The target is RecR, a bacterial protein involved in DNA repair by recombination. Its sequence is: MPNYPDSLARLIQGLKKLPGIGTKTAERLAFHLIKLSRDEALQLAQSIADIKKNLVNCSTCFNFTERDPCPICSDAQRDKSLVCVVEQPKDLMAFEKAGEFKGVYHCLLGHVALLEGIGPEVLTIEPLLKRVQKGGIKEVIIATNPDLEGEGTASYLRDVLAPACRKTHTRITRIARGVPAGAEIENVSQAILADALSGRRDFDD

The site is built from helices and loops, and it combines exposed leucines with acidic and basic side chains. The starting design is an 81-residue helical minibinder: GLEELKQELLEELAKIKKEFDKYAGGNDPESRKIVMDLYKRFKKVWLKAEKNGFFDYPRMDKTLFNLLRAFMRVMIAYLQQ

Computed backbone of the complex, before any changes:
């Protein structure tokens, strides 16, 4: 690292913590921020501060929201008996952009990653189980990513939820394989996501 | 070709399963460490199948996918106890 002034060095190091941002890119972004007017640069800083101040997880579905319950959980036009389980809020936003899904969501806020020491206890699985146990849910669609961790998470979820789902007559399904293997849901086209939900099958088929 | 690759993947899976069956009856730290290492080997099998298109719609090899998923389920159940 060049011998940058302290504030510039801290900014570069902070930017490097972002996914996909290496040293060279972080330096370019930092120098661009220096060129911005004070007001423009401080507006960006304020936006970062605002998401940390105002954004919370919905107490029902754990989506990002400034109001709890979130707009999706509060929407009277939504089929609350149909719950689509995703890894992250950004994944549900991809399904929302596709525009075909009429149910509500549950965000796990991650996936099981045993090789990284991440077990299911850090995910929102217990709240999901409690949602099912309350009744009124006809179907849980497991829409974790179609990769190793996503399929492993899906298998764990099916095993944990199955007793409650039998008691409440709740169907467990898995999204269809139209989504490319190894893909993150957020990166999949709207048409493919709509087709994947439409073509969902019982988990064990 | 792809059929030869599939047989290589199935052979490696069989080796992993054989070792898993040997240690899965134990819950001691050494058995769990060995099964974690077997899961690492299994991940390589999964990623190789994925990279070579075995899981891609519409020509997905459903038999291979279901076999791998079923074994993954068993390994996760062991490691989560």
């Amino acid at each position: 690292m060049p011998n940058y002034p302290d504030s510039l060095a801290r900014l570069i190091q902070g930017l490097k913590k972002l996914p996909g941002i290496g040293t060279k890119t972080a330096e370019r972004l930092a120098f661009h921020l220096i060129k911005l007017s004070r007001d423009e640069a401080l507006q960006l800083a304020q936006s970062i501060a605002d998401i940390k101040k105002n954004l919370v997880n919905c107490s029902t579905c754990f989506n990002f929201t400034e109001r709890d319950p979130c707009p999706i959980c509060s929407d009277a036009q939504r089929d609350k008996s149909l719950v689509c389980v995703v890894e992250q809020p950004k994944d549900l936003m991809a399904f929302e952009k596709a525009g075909e899904f009429k149910g509500v969501y549950h965000c796990l806020l991650g996936h099981v990653a045993l090789l990284e020491g991440i077990g299911p206890e850090v995910l929102t699985i217990e709240p999901l189980l409690k949602r099912v146990q309350k009744g009124g849910i006809k179907e849980v669609i497991i829409a974790t990513n179609p990769d190793l961790e996503g399929e492993g998470t899906a298998s764990y979820l099916r095993d944990v939820l199955a007793p409650a789902c039998r008691k409440t007559h709740t169907r467990i399904t898995r999204i269809a394989r139209g989504v490319p293997a190894g893909a993150e849901i957020e990166n999949v086209s709207q048409a493919i996501l709509a087709d994947a939900l439409s073509g969902r099958r019982d988990f064990d088929d | 070709g792809l059929e030869e690759l599939k047989q290589e993947l199935l052979e490696e899976l069989a080796k992993i399963k054989k070792e898993f069956d040997k240690y899965a009856g134990g819950n001691d730290p050494e058995s769990r460490k060995i099964v974690m290492d077997l899961y690492k080997r299994f991940k390589k099998v999964w990623l190789k199948a994925e990279k070579n298109g075995f899981f891609d719609y519409p020509r997905m090899d459903k038999t291979l996918f279901n076999l791998l998923r079923a074994f993954m389920r068993v390994m996760i159940a062991y490691l989560q106890q």

In the starting complex, binder helix 2 lies against target L115, L148 and E149, while helix 3 spans target L114, P120, E151, G152 and R177. Every target residue discussed here has a number above 100, so lower numbers always belong to the binder. All structures and effects described below come from computation, and none has been measured. Each mutant is made from the best design so far, called the current lead, and is compared with it.

## Mutant 1: Y39F

As long as Y39F is included, the binder is predicted to outbind the starting design. On helix 2, Y39 rests against target L115, whereas F39 meets the neighbouring L114. Removing the hydroxyl plausibly makes the ring a better partner for this nonpolar patch. Elsewhere, binder R73 loses a close approach to the like-charged target R158, and Y57 leaves target G178. Y39F is carried forward.

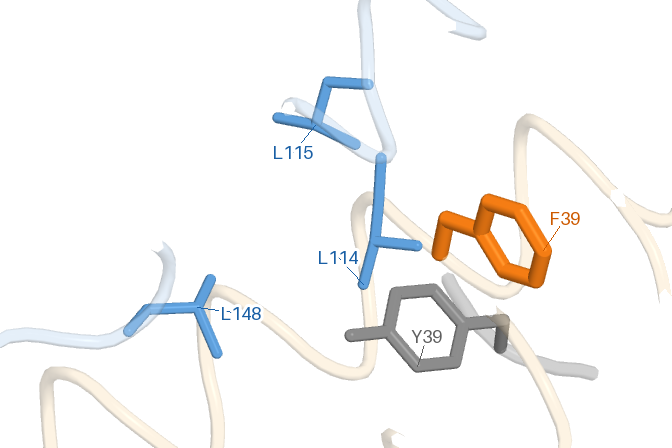
Y39F beside target L114, L115 and L148, with the old side chain in gray, the new one in orange and target residues in blue. In every panel, a dashed line is a polar contact in that particular model; a bond that most other predictions lack is treated as absent in the text.

## Mutant 2: M72Y

With the current lead as the baseline, M72Y sharply lowers predicted affinity. M72, on helix 3, fits against target L148, E151 and G152. Tyrosine adds a hydrogen bond to the L148 backbone but gives up E151, and binder F42 loses its own contact with L148. In this lead, the rigid ring may disturb more packing than the hydrogen bond repays. M72 stays.

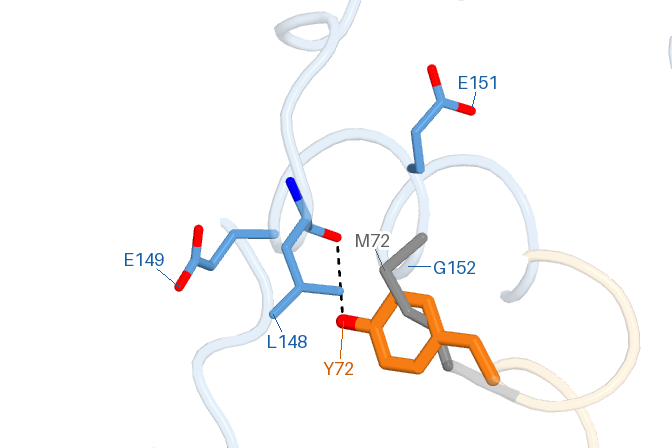
M72Y with target L148, E149, E151 and G152.

## Mutant 3: K43E and L79F

K43E and L79F, both in the binding region, strongly disfavor binding in the prediction. In the current lead, K43 on helix 2 lies across target L115 and L148 and forms a salt bridge with E149, while L79 on helix 3 touches target L114 and G117. The mutant cannot be placed reliably on the target. Reversing a charge beside E149 is a natural suspect, but this pair does not separate the edits. Neither is kept.

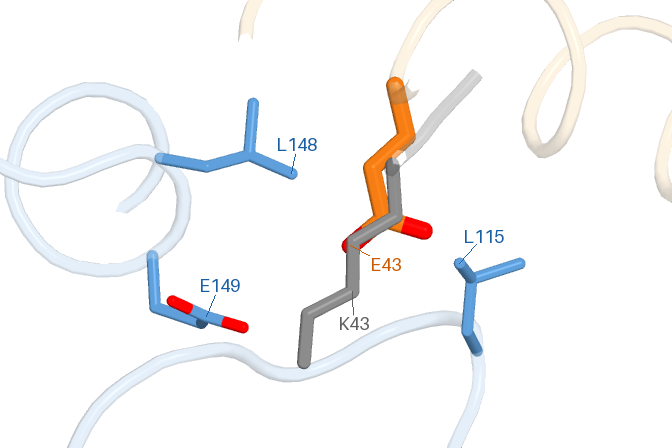
K43E near target L115, L148 and E149.

## Mutant 4: M36R

The edit is M36R, and its computed standing is far below the current lead. M36 on helix 2 sits against target L115, which arginine only grazes. Binder R73 also comes close to target R158 again. The likely cost is trading a hydrophobic contact for a charged group that a leucine cannot complement. The edit is dropped.

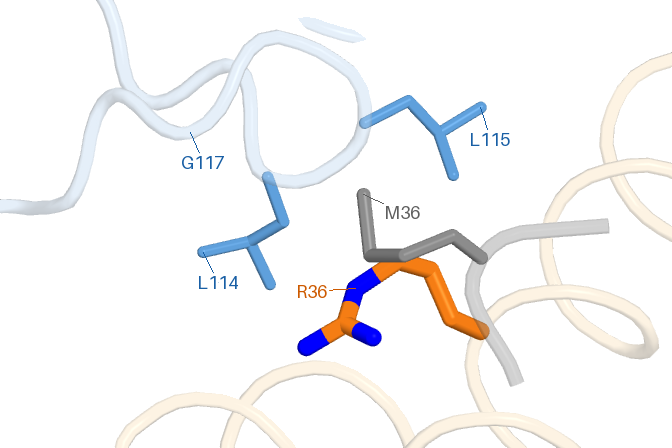
M36R alongside target L114, L115 and G117.

## Mutant 5: K43E

When K43E is introduced alone, the modelled complex is much weaker. Lysine offers its aliphatic stem to target L115 and L148 and its positive tip to E149, but with glutamate no dependable binding arrangement emerges. This edit is therefore enough to produce a loss like that of mutant 3, perhaps because this lead relies on the salt bridge to hold its position. K43 is retained.

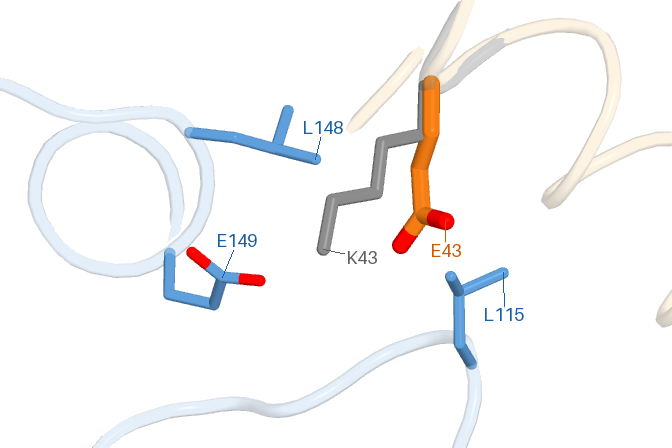
The K43E variant laid onto the earlier design's pose, with target L115, L148 and E149.

## Mutant 6: I76L

Carrying I76L, the binder is expected to bind far less well than the current lead. I76 on helix 3 reaches target V112, P120, G152 and Y156, and leucine keeps only G152. The unfavorable approach of binder R73 to target R158 also returns. Since the two side chains are isomers, the position of the branch probably matters here more than hydrophobicity alone. I76 stays.

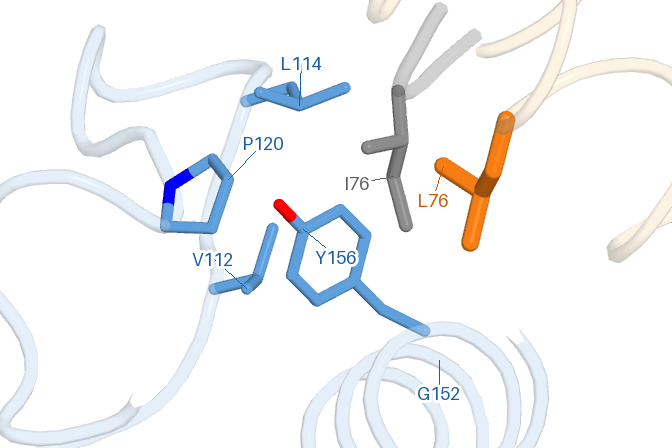
I76L among target V112, L114, P120, G152 and Y156.

## Mutant 7: F65K

With F65K included, the binder is predicted to underperform the current lead. The F65 ring on helix 3 leans on target E151. Lysine might seem a good match for that glutamate, but it merely brushes target D205, and the salt bridge from binder K43 to target E149 disappears. This suggests that nonpolar packing suits the position better than a positive charge. The edit is discarded.

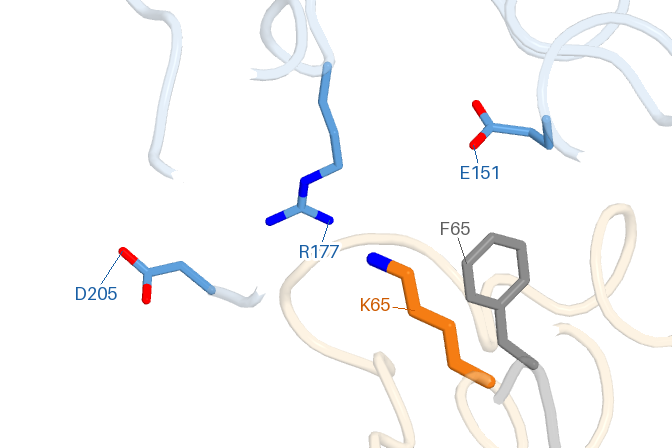
F65K with target E151, R177 and D205.

## Mutant 8: W46M and Q80I

Against the current lead, W46M and Q80I together greatly reduce computed affinity. W46 on helix 2 covers target D147, L148 and E151. Q80, at the end of helix 3, touches target P120 and Y156 and hydrogen bonds to the latter. The mutant has no trustworthy pose to inspect. Losing the broad indole, the polar amide or both could be responsible, and neither edit goes forward.

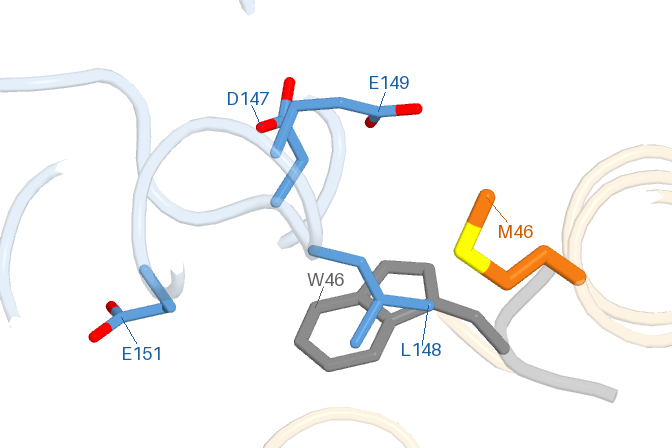
W46M next to target D147, L148, E149 and E151.

## Mutant 9: Y57L

Y57L, in the loop before binder helix 3, disfavors binding in the model. Y57 has no persistent target contact in the current lead, while leucine settles against target R177. A contact is gained and the design still does worse, so the contacts do not explain this result. Y57 remains.

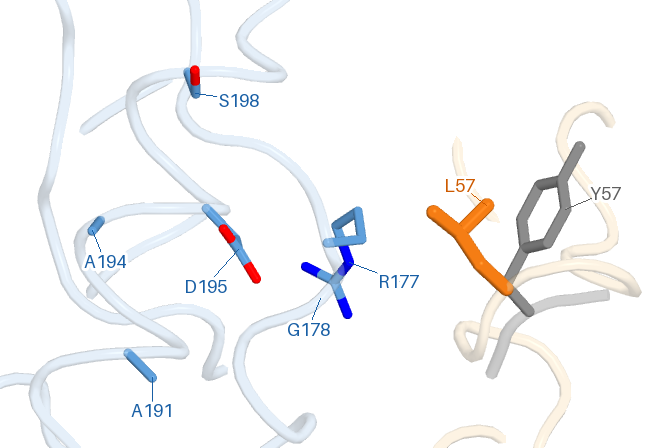
Y57L with target residues including R177, G178 and D195.

## Mutant 10: L79M

For L79M, predicted binding roughly matches the current lead. Both side chains reach target L114 and G117 from near the end of helix 3, so flexible, nonpolar methionine appears to do the same job as leucine. With no clear gain, the lead keeps L79.

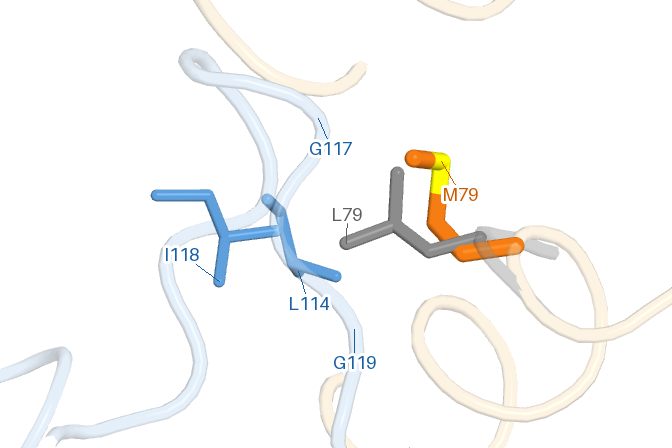
L79M beside target L114, G117, I118 and G119.

## Mutant 11: Q7E and D61E

When Q7E and D61E are introduced, the predicted complex is much tighter. Position 7 on helix 1 has no lasting target contact before or after. D61 on helix 3 has none either, but E61 forms a salt bridge with target R177, presumably because the extra methylene brings the carboxylate within reach.

The packing shifts too. Binder F39 gains target L148, and L68 gains L148 and E151, while K43 leaves L115 and M72 leaves L148 and E151. The new salt bridge is an attractive explanation, although neither edit is tested alone. Both join Y39F in the current lead.

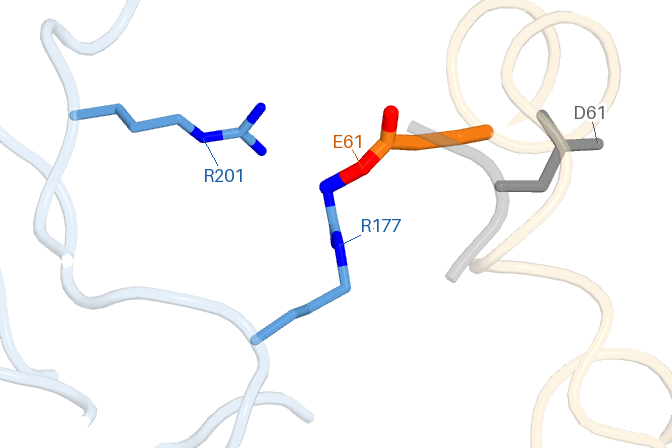
D61E with target R177 and R201, the old binder laid onto the new pose.

## Mutant 12: E61D and L79F

Carrying E61D and L79F, the binder is severely impaired in modelled binding relative to the current lead. The shorter aspartate loses the salt bridge to target R177, and position 79 exchanges target G117 for L114. Much of the recent repacking reverses: binder F39 and L68 lose their new contacts, and M72 returns to target L148 and E151. That pattern points toward position 61, though the bulky F79 could contribute. Both edits are dropped.

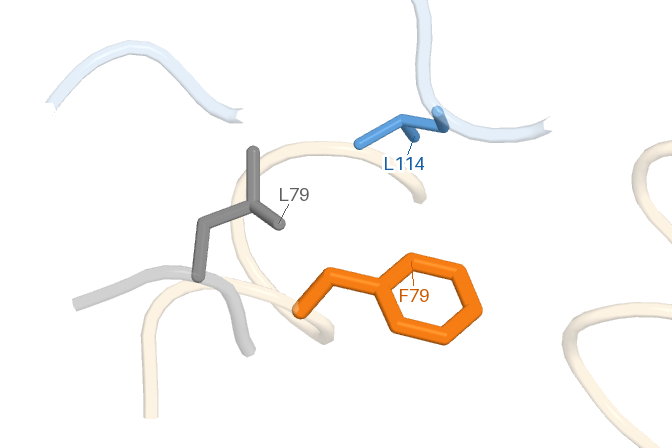
L79F and target L114, the old binder laid onto the new pose.

## Mutant 13: F65L and L79M

With F65L and L79M included, the binder's predicted affinity tracks the current lead closely. L65 preserves the contact with target E151, which fits a preference for a nonpolar side chain that need not be aromatic. M79 keeps target G117 and adds L114 and I118, and binder F55 picks up target A181. These extra contacts bring no clear benefit, so the lead is unchanged.

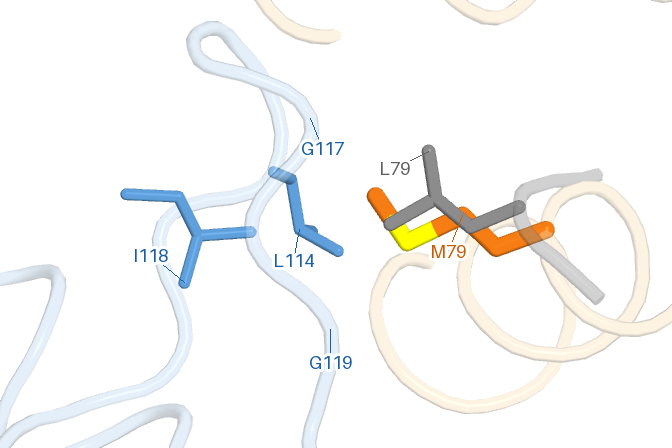
L79M with target L114 and the loop residues G117, I118 and G119.

## Mutant 14: F39Y and K43E

Taking the current lead as the reference, F39Y and K43E keep computed affinity near baseline. Y39 holds target L114 and L115 but loses L148. E43 still lies against L148, although its charge now sits near the like-charged target E149 and the salt bridge is gone.

The same charge reversal is very costly in mutant 5. Possibly the E61 salt bridge and the accompanying repacking now hold the binder in place, but Y39 could also play a part. Neither edit is adopted.

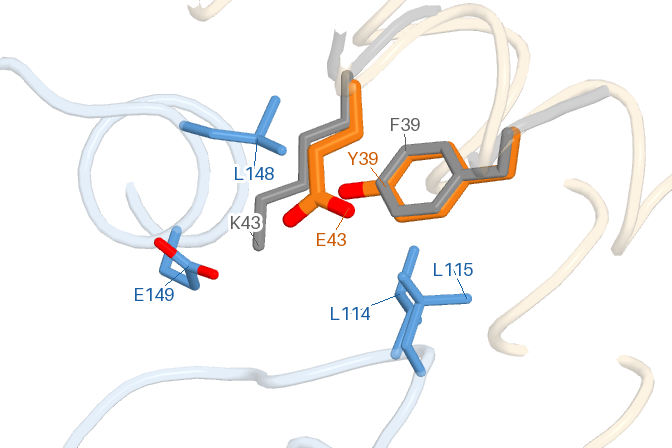
F39Y and K43E facing target L114, L115, L148 and E149.

## Mutant 15: M72Y

M72Y, within the binding face of helix 3, has a roughly neutral influence on predicted binding. M72 now contacts target V112, L114 and G152. Tyrosine keeps all of these and adds a hydrogen bond to the V112 backbone. In mutant 2 this position faces target L148, so its new surroundings may accommodate a ring more easily. The lead keeps methionine.

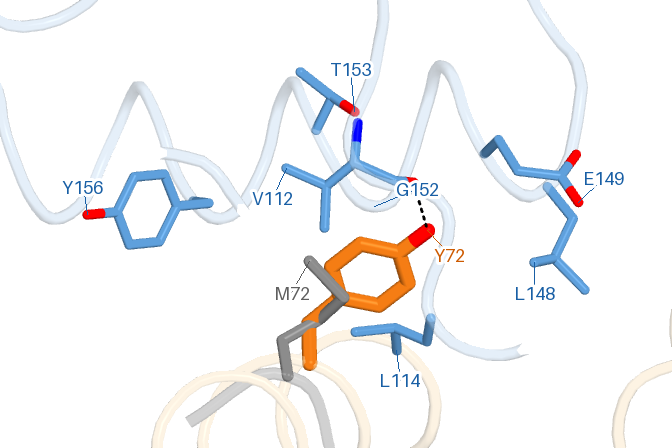
M72Y among target residues including V112, L114, L148 and G152.

## Mutant 16: E61D and F65L

The edits are E61D and F65L, and in the prediction they underperform the current lead by a wide margin. The lead pairs E61 with target R177 and rests F65 on target E151, while the mutant's placement is too uncertain to assign contacts. F65L is tolerated in mutant 13, and both mutants with E61D fall sharply despite retaining E7. Shortening the acid is thus the likeliest cause, though it is never tested by itself. The pair is discarded.

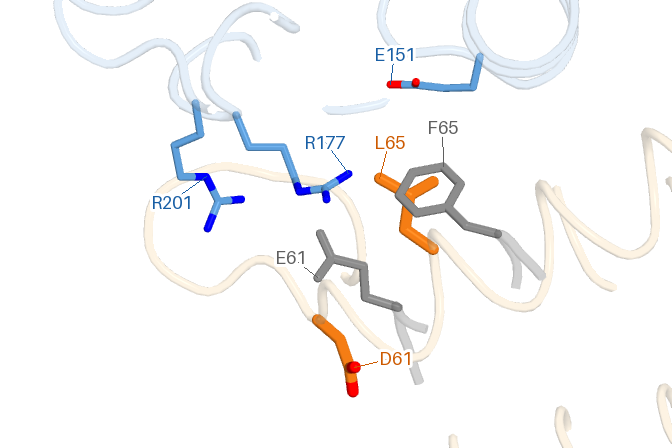
The E61D and F65L variant laid onto the earlier design's pose, with target E151, R177 and R201.

## Mutant 17: Y57D

When Y57D is introduced, the complex is expected to be about as tight as before. Neither side chain makes a stable target contact from this loop position, which is consistent with the small effect but leaves the earlier Y57L loss unexplained. Y57 stays.

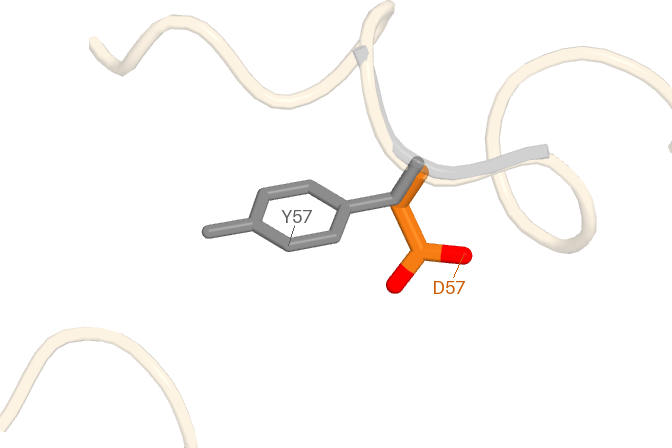
Y57D, with no target residue close enough to be drawn.

## Mutant 18: R69K and M72L

Carrying R69K and M72L, the binder is essentially unchanged in predicted binding. On helix 3, R69 sits near the like-charged target R158, whereas K69 just skims target S155. L72 keeps target L114 and G152 but loses V112, and binder R73 loses its salt bridge with target D159. Reduced repulsion may offset the lost contacts, or each change may simply matter little. Neither edit is kept.

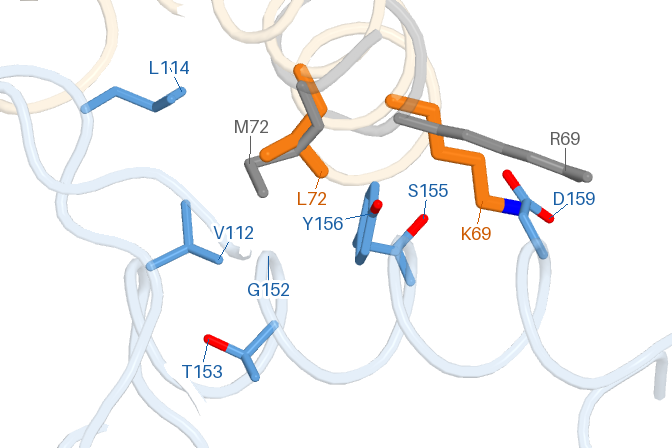
R69K and M72L with target residues including V112, L114, G152, S155 and D159.

## What the predictions favor

The best design overall is mutant 11, which carries Q7E, Y39F and D61E and is predicted to bind far better than the start. Its sequence is: GLEELKEELLEELAKIKKEFDKYAGGNDPESRKIVMDLFKRFKKVWLKAEKNGFFDYPRMEKTLFNLLRAFMRVMIAYLQQ

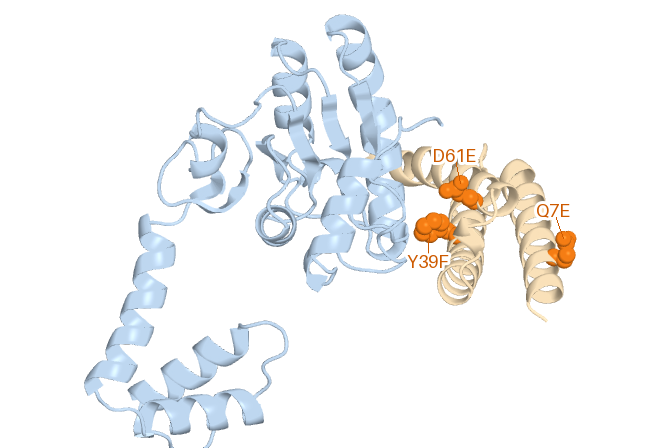
The whole final complex, with the target in pale blue, the binder in pale orange and the side chains changed by Q7E, Y39F and D61E as orange spheres.

The final interface is modelled with confidence, and the predictions favor a nonpolar face over target L114, L115 and L148. Binder helix 2 supplies M36, F39 and F42, along with W46, whose individual contribution is not isolated. Helix 3 adds L68, M72 and M75, and places I76 against target P120 and Y156. Isoleucine is strongly preferred to leucine at 76. There is more freedom at 65, where leucine appears able to replace phenylalanine, and at 79, which takes leucine or methionine.

Around that face, the predictions favor charges that can reach their partners. The best-supported case in the final design is glutamate at binder position 61, opposite target R177. Lysine at 43, opposite target E149, and methionine at 72 are the safer choices, because K43E and M72Y are tolerated only in designs that already carry Q7E and D61E. Designs are expected to do better if they avoid arginine at 36, lysine at 65, leucine at 57 or 76, and the shorter aspartate at 61.